# Designing a minibinder against a Liquorilactobacillus protein

The target is the FeS cluster biogenesis domain-containing protein from Liquorilactobacillus.

Target sequence: MFLKITPAVQKRLNKYLKQPALKVLLNFDDGVGLYSRVQATCSLEVNFNLIIVNSSADLTDFDSQVNTSMGSFLIKGYSKEFLDEKNRLFLTKFGSLCLTGDRTGLIANNLPIIDLSQTTEKPKIGLEPIDEIAN

Starting binder sequence: MSAWQIKILLYKQAYRFAYVARERYGSPLSYEVVPELFRKVLDALQRGERSRDYFAFLRGVPREHVERFRALVERDPVLRSIFEDYARALQ

A model of the two together, with the target as the first chain:
Amino acid sequence: MFLKITPAVQKRLNKYLKQPALKVLLNFDDGVGLYSRVQATCSLEVNFNLIIVNSSADLTDFDSQVNTSMGSFLIKGYSKEFLDEKNRLFLTKFGSLCLTGDRTGLIANNLPIIDLSQTTEKPKIGLEPIDEIAN
Amino acid sequence: MSAWQIKILLYKQAYRFAYVARERYGSPLSYEVVPELFRKVLDALQRGERSRDYFAFLRGVPREHVERFRALVERDPVLRSIFEDYARALQ
């Protein structure tokens, strides 16, 4: 399994990957775990995003990795069910991140890059609906 | 429902179940075991089997796993809702 990162995306990520203490998560956001933002009660909603973390991060659920043209990104091992053998991360002409697979085609669009490199606190556990602000 | 939507439903609800069970009860039902239980239900319903007792679909699963799974579903209303809503959505 491989993730090709295009030169335009590499340019955005280089400042993080030059720092040896930082790690990149390719996060399957299914509403489960510390880094999920999707409402767990929404049965069909899933997303992908990139998260930059430091050495203090709780990575219990990020028990696998994917090889990329920029080294290894950490993943939830079970998220491999939603990736292909050959995957590509690129920028659209509008500057948004897009993830594709060689069999699936479009896996995710509009992936945010979430910078938690300066965060020392654990994120809130995401078993509750992320929609915490209703008023 | 498309095959992709069924895959999302299965894995999202199974992983949600496994995560809640681990965090609340320290359950050893894992991210590998719970999806297999949920797949047994999917497979039975796709063969045309029907039952008001969804545990009837878990044939061929080790008895230890079925007993732990049943105990969790009976004990926790959230885990029960996850499983029953999953099985209902497939019908």
């Amino acid at each position: 399994m491989f993730l090709k990162i295009t030169p335009a995306v590499q340019k955005r990520l280089n400042k993080y990957l030059k720092q040896p203490a930082l790690k990149v998560l390719l996060n399957f956001d299914d509403g489960v775990g510390l880094y999920s933002r999707v409402q767990a009660t929404c049965s069909l909603e899933v997303n992908f995003n990139l998260i930059i973390v430091n050495s203090s991060a709780d990575l219990t659920d990020f028990d696998s990795q994917v090889n990329t043209s920029m080294g290894s990104f950490l993943i939830k091992g079970y998220s491999k069910e939603f990736l292909d053998e050959k995957n590509r991360l690129f920028l659209t002409k509008f500057g948004s991140l897009c993830l594709t697979g060689d069999r699936t085609g479009l896996i995710a669009n509009n992936l945010p890059i979430i910078d938690l490199s300066q965060t020392t606190e654990k994120p809130k556990i995401g078993l509750e609906p992320i929609d915490e602000i209703a008023n | 429902m498309s095959a992709w939507q069924i895959k999302i439903l299965l894995y999202k609800q199974a992983y949600r179940f496994a995560y809640v069970a681990r965090e609340r009860y320290g359950s050893p039902l894992s991210y590998e075991v719970v999806p297999e239980l949920f797949r047994k239900v999917l497979d039975a319903l796709q063969r045309g089997e029907r039952s008001r007792d969804y545990f009837a679909f878990l044939r061929g699963v080790p008895r230890e796993h079925v007993e732990r799974f049943r105990a969790l579903v009976e004990r926790d209303p959230v885990l029960r809702s996850i499983f029953e809503d999953y099985a209902r959505a497939l019908q």

All structures and effects on binding described here are computed predictions, untested by experiment.

## Mutant 1

The binder's first helix takes two replacements, K to L at position 7 and Y to D at position 11. Both original residues rest against target E81 and F82 and hydrogen-bond to E81. With these replacements, predicted affinity falls, so the starting design remains the baseline. No reliable bound structure emerges, but leucine cannot make lysine's hydrogen bond, and aspartate may repel target E81.

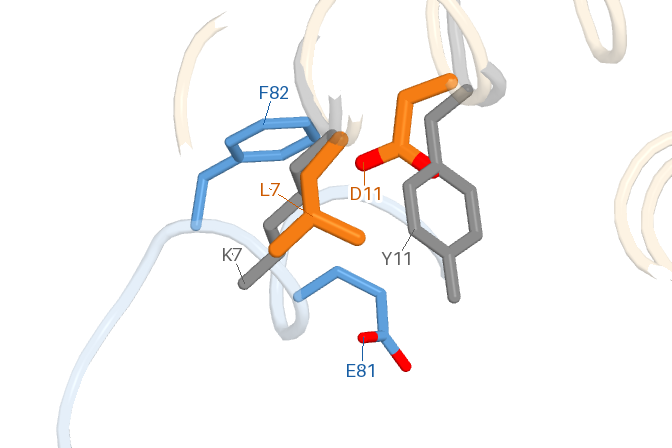
K to L at position 7 and Y to D at position 11, overlaid on the earlier pose near target E81 and F82, with old side chains gray, new ones orange and target residues blue. These views use one predicted model apiece and draw its polar contacts as dashes; a bond that most other predictions lack is treated as absent in the text.

## Mutant 2

The replacements are Y to H at position 19 and Y to F at position 31. Binder Y19 touches target V32, G33 and L127, while Y31, in a loop, meets target Y78. The pair seems inconsequential for predicted binding, and the baseline stands. H19 retains only target V32, and F31 still meets Y78. A new hydrogen bond from binder K12 to the target D30 backbone may offset the lost packing.

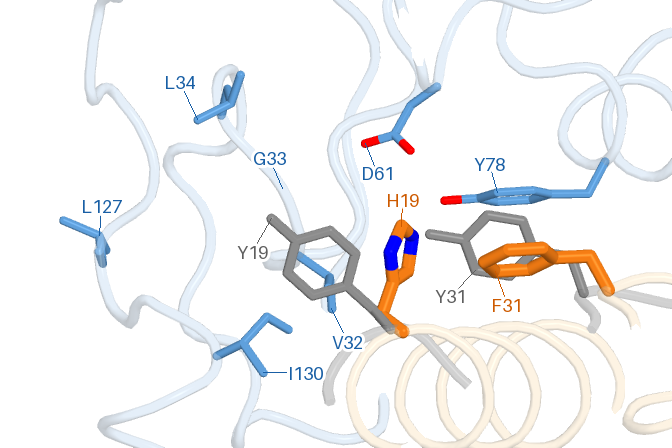
Y to H at position 19 and Y to F at position 31, with target V32, G33, Y78 and L127.

## Mutant 3

Y to F at position 15 removes the hydroxyl from a first-helix residue lying against target Y78. The prediction, in short, is no likely change in binding, and the baseline stays. The binder shifts, with F15 touching target F28 as well as Y78. The hydroxyl appears dispensable in this design.

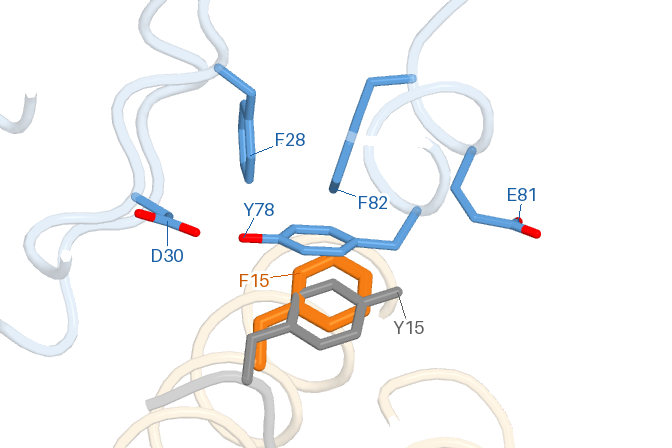
Y to F at position 15, with target F28, Y78 and F82.

## Mutant 4

This mutant combines L to G at position 9 with Y to H at position 15. Binder L9 only grazes target S43 and L44, and Y15 contacts target Y78. One would expect the mutant to bind more weakly than the baseline, and it is dropped. Its placement on the target is uncertain. Glycine may loosen the first helix, or histidine may be too polar for this site.

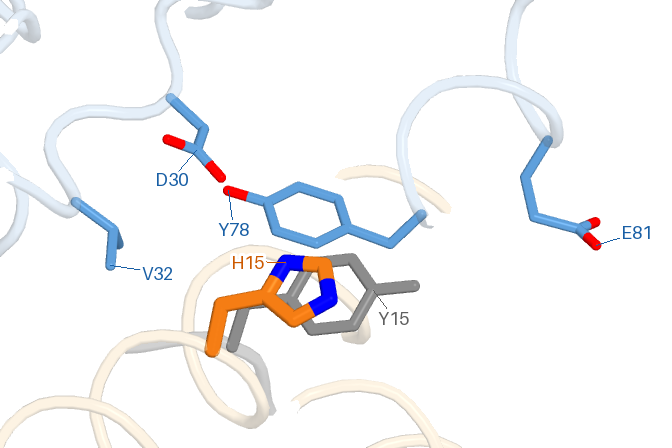
Y to H at position 15, with target D30, V32, Y78 and E81.

## Mutant 5

Next come Y to E at position 15 and R to L at position 22. Binder Y15 leans on target Y78, and R22, farther along the helix, forms a salt bridge with target D61. The pair weakens predicted binding and is not kept. No dependable complex is obtained. Leucine cannot form the salt bridge, and glutamate would sit near the acidic target D30 and E81, so either could be responsible.

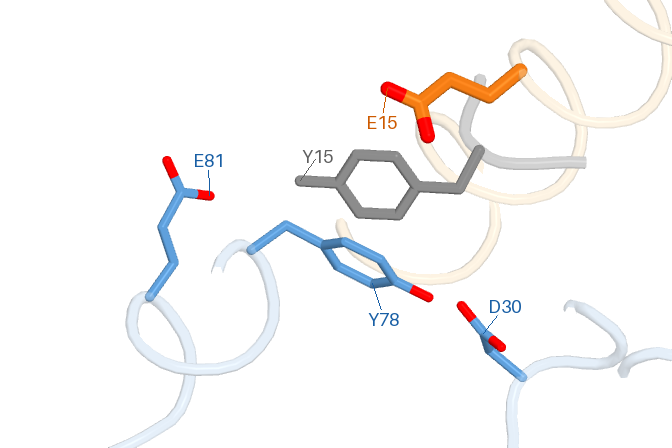
Y to E at position 15, with target D30, Y78 and E81.

## Mutant 6

P to D at position 62 alters a binder loop residue with no persistent target contact. The computed result for binding is a gain, and this mutant becomes the baseline. D62 makes no lasting contact either, but binder Y15 now reaches target F28 and hydrogen-bonds to the Y78 backbone. The effect is presumably indirect, and the contacts do not reveal how it arises.

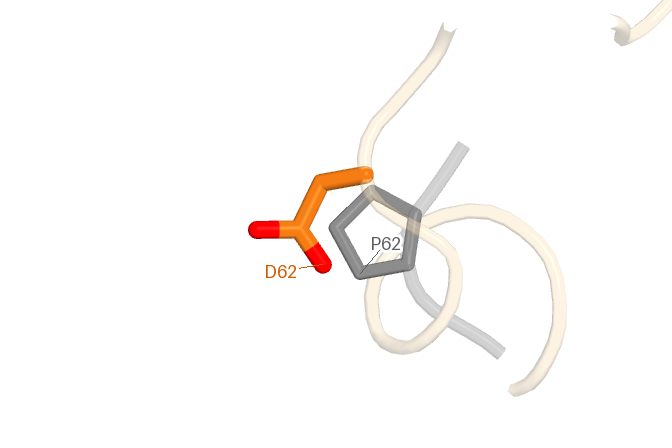
P to D at position 62, with no target residue near enough to draw.

## Mutant 7

R to K at position 22 changes the binder's salt-bridge partner for target D61 while preserving its charge. With lysine, modeled affinity drops, so arginine stays. K22 has no stable contact, and packing is also lost between binder Y15 and target F28 and between binder V78 and target I130. Charge alone seems insufficient: the bridge probably needs the reach and branched tip of arginine.

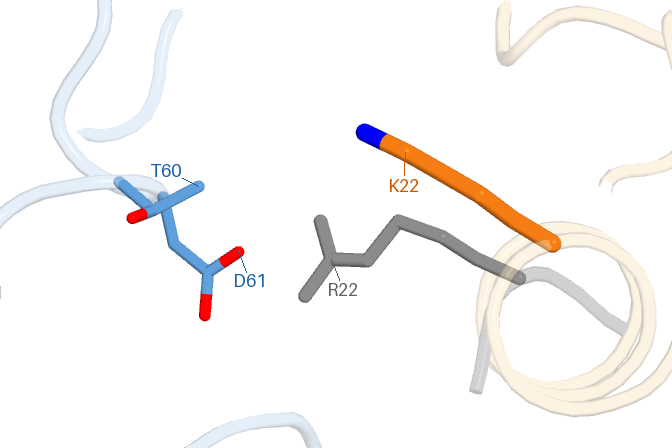
R to K at position 22, with target T60 and D61.

## Mutant 8

The replacements are Q to E at position 5 and Y to M at position 15. Binder Q5 touches target L44, while Y15 touches target F28 and Y78 and bonds to the latter's backbone. Placed in the baseline, the pair appears favorable to predicted binding, and both are carried forward.

E5 still meets target L44, and M15 lies against target V32 and Y78, although binder Y11 loses its hydrogen bond to target E81. Flexible, nonpolar methionine may fit this patch better than a rigid ring, but its contribution is not isolated.

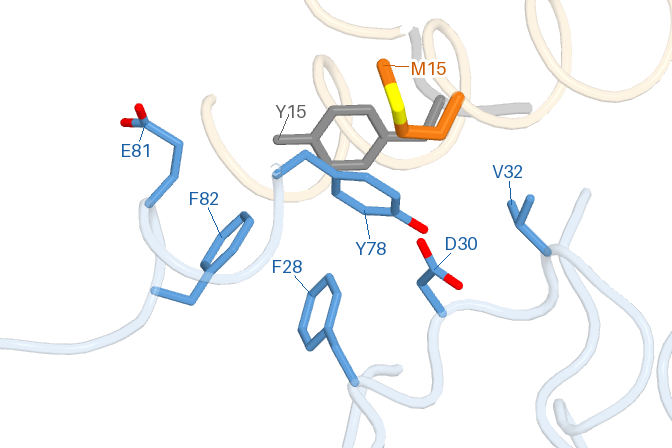
Y to M at position 15, with target F28, V32 and Y78.

## Mutant 9

R to Y at position 24 changes a first-helix residue that only brushes target I130. In brief, the prediction is much worse binding, and the replacement is rejected. The mutant has no well-defined bound position. So light a contact does not explain the loss, though arginine's charge may matter near target E128 and D131.

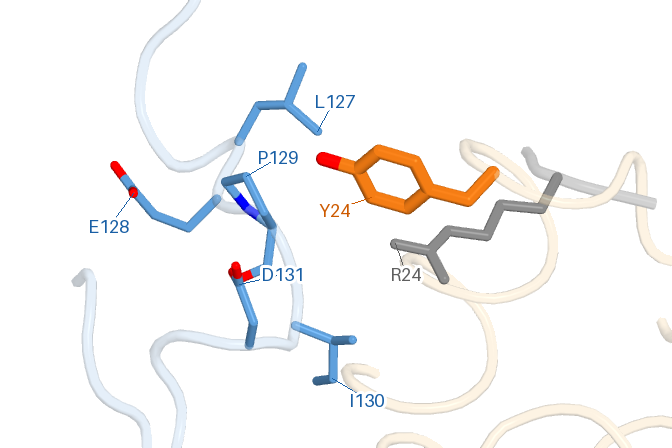
R to Y at position 24, with target E128, I130 and D131.

## Mutant 10

Here I to V at position 8 accompanies Y to R at position 19. Binder I8 nestles among target L44, V46 and F82, and Y19 covers target V32, G33 and L127. The mutant is expected to bind far more weakly than the baseline, which is retained.

V8 keeps the same partners. R19 keeps target V32, loses G33 and L127, and forms a salt bridge with D61, while binder R22 loses its own. The arginines may compete for one carboxylate, and the smaller valine may also pack less snugly.

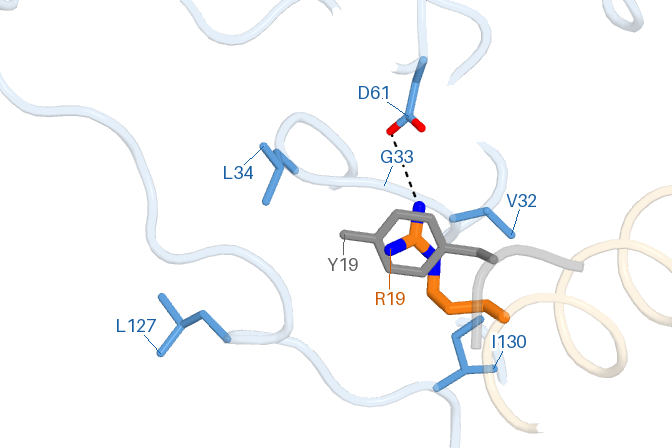
Y to R at position 19, with target V32, G33, D61 and L127.

## Mutant 11

Y to H at position 19 returns, now with V to E at position 78. Binder Y19 spans target V32, G33 and L127, whereas V78, in the fifth helix, has no regular target contact in this baseline. The pair greatly weakens modeled binding and is discarded. No trustworthy complex results. Histidine is tolerated in mutant 2, which casts suspicion on the glutamate, although the baseline has since changed.

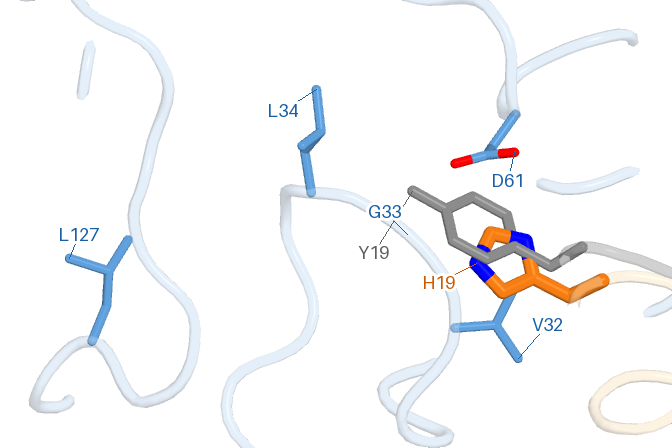
Y to H at position 19, with target V32, G33 and L127.

## Mutant 12

W to R at position 4 removes a ring that rests on target F82 and T104 near the start of the first helix. Predicted binding comes out level with the baseline, so tryptophan remains. R4 finds no consistent partner, suggesting that the ring's contacts contribute little despite its size.

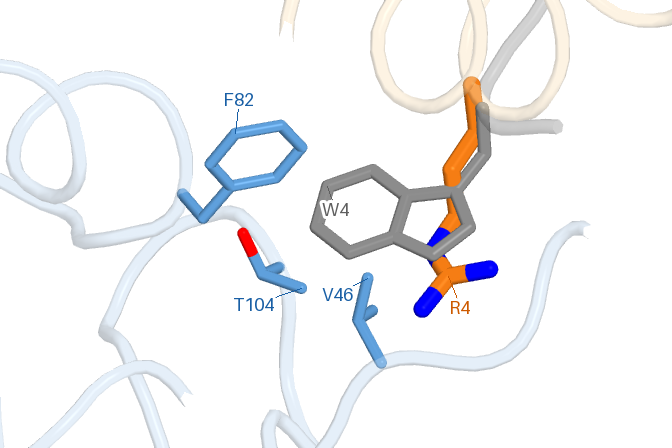
W to R at position 4, with target V46, F82 and T104.

## Mutant 13

E to Q at position 5 restores the original residue, alongside V to A at position 20. Binder E5 touches target L44, and V20 now has no sustained target contact. With both replacements, computed affinity stays where it is, as does the baseline. Q5 still meets target L44, while binder L9 loses that contact and K12 rearranges its hydrogen bonds. The charge at position 5 seems unimportant, pointing tentatively to methionine for the gain in mutant 8.

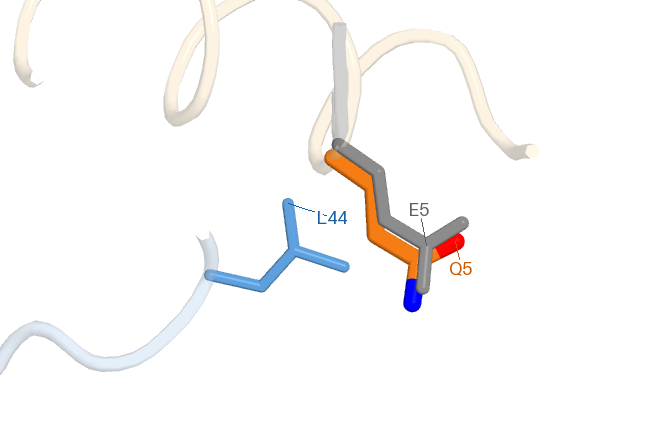
E to Q at position 5, with target L44.

## Mutant 14

The replacements are K to I at position 7 and M to W at position 15. Binder K7 lies along target E81 and F82 and bonds to the E81 backbone, while M15 touches target V32 and Y78. The combination seems strongly unfavorable to predicted binding and is set aside. Without a credible bound structure, both the loss of lysine's hydrogen bond and tryptophan's bulk are possible causes.

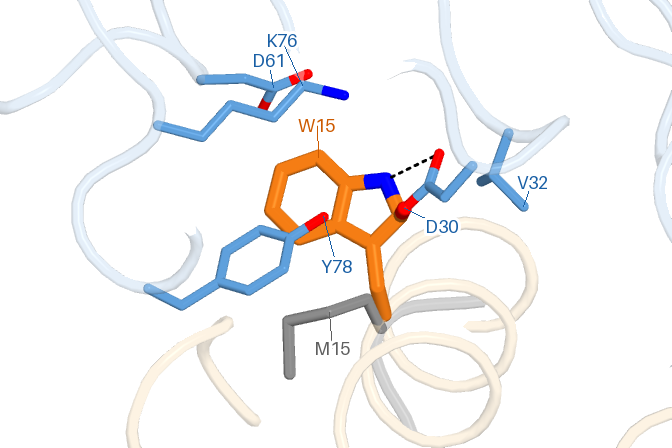
M to W at position 15, with target D30, V32 and Y78.

## Mutant 15

M to W at position 15 is now made alone, again removing the methionine beside target V32 and Y78. Put briefly, worse binding is predicted, and methionine stays. W15 touches target F28, Y78, E81 and F82 but leaves V32, and binder K12 loses its bond to the target Q39 backbone. The large ring may disturb the neighboring fit. The milder loss suggests that isoleucine adds to the damage in mutant 14.

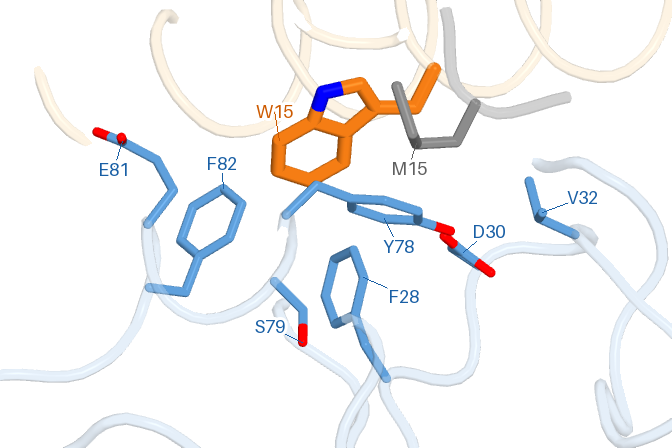
M to W at position 15, with target F28, Y78, E81 and F82.

## Mutant 16

This mutant pairs L to D at position 9 with Y to Q at position 19. In the baseline, binder L9 sits against target L44, and Y19 against target V32, G33 and L127. One would expect much weaker binding, and neither replacement is kept.

D9 only skims target S43 and L44. Q19 retains target V32 and bonds to the G33 backbone but loses L127. Both replacements put polar groups where nonpolar surfaces meet, which the new hydrogen bond apparently cannot offset.

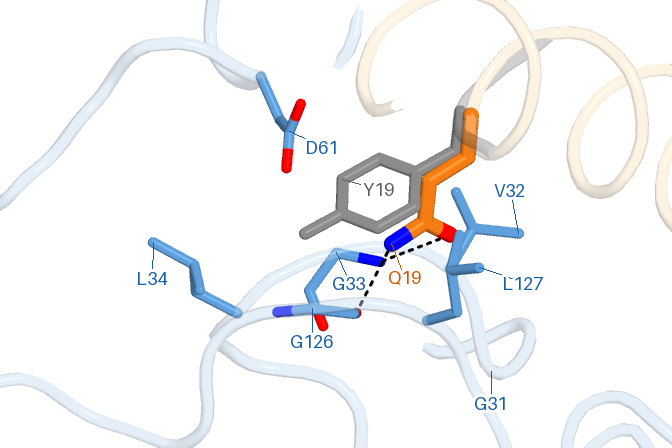
Y to Q at position 19, with target V32, G33 and L127.

## Mutant 17

The replacements are Q to H at position 13 and S to E at position 81. Binder Q13, in the first helix, hydrogen-bonds to the target T41 backbone, while S81, in the fifth, has no persistent target contact. The pair improves predicted binding and enters the baseline.

H13 rests against target S43, and binder K12 moves a hydrogen bond from the backbone of target S43 to that of C42. The binder's new E81 makes no lasting target contact. Histidine may seat this target loop better, though an indirect contribution from glutamate remains possible.

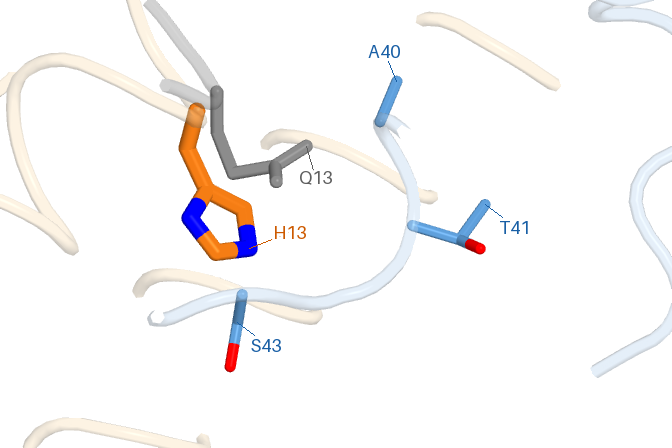
Q to H at position 13, with target A40, T41 and S43.

## What the target wants from a binder

Mutant 17 is the best design overall, with a confidently modeled interface and far better predicted binding than the start. It carries Q to E at position 5, Q to H at position 13, Y to M at position 15, P to D at position 62 and S to E at position 81.

Final binder sequence: MSAWEIKILLYKHAMRFAYVARERYGSPLSYEVVPELFRKVLDALQRGERSRDYFAFLRGVDREHVERFRALVERDPVLREIFEDYARALQ

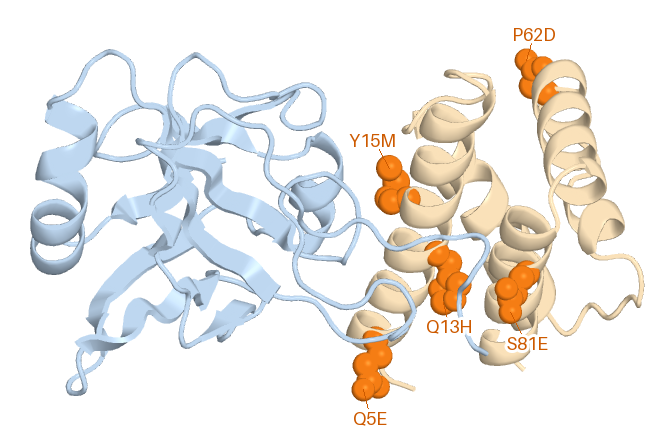
The final complex, with the target pale blue, the binder pale orange and side chains that differ from the start as orange spheres.

The predictions favor an interface carried by the binder's first helix. Nonpolar packing comes from I8 and L9 against target L44, flexible M15 against target V32 and Y78, aromatic Y11 against target Y78 and F82, and Y19 across target V32, G33 and L127. Long basic side chains supply the polar links: K7 to the target E81 backbone, R22 to target D61, and K12, never varied, to the backbone of target Q39, C42 and E45. The predictions also favor keeping binder R24 and D62, and H13 together with E81, while positions 4 and 5 appear more tolerant.

In the binder, they argue against lysine at position 22, tyrosine at 24 and tryptophan at 15. Less certainly, because the evidence comes from paired replacements, they disfavor aliphatic residues at 7, glycine or aspartate at 9, aspartate at 11, histidine or glutamate at 15, arginine or glutamine at 19, and glutamate at 78.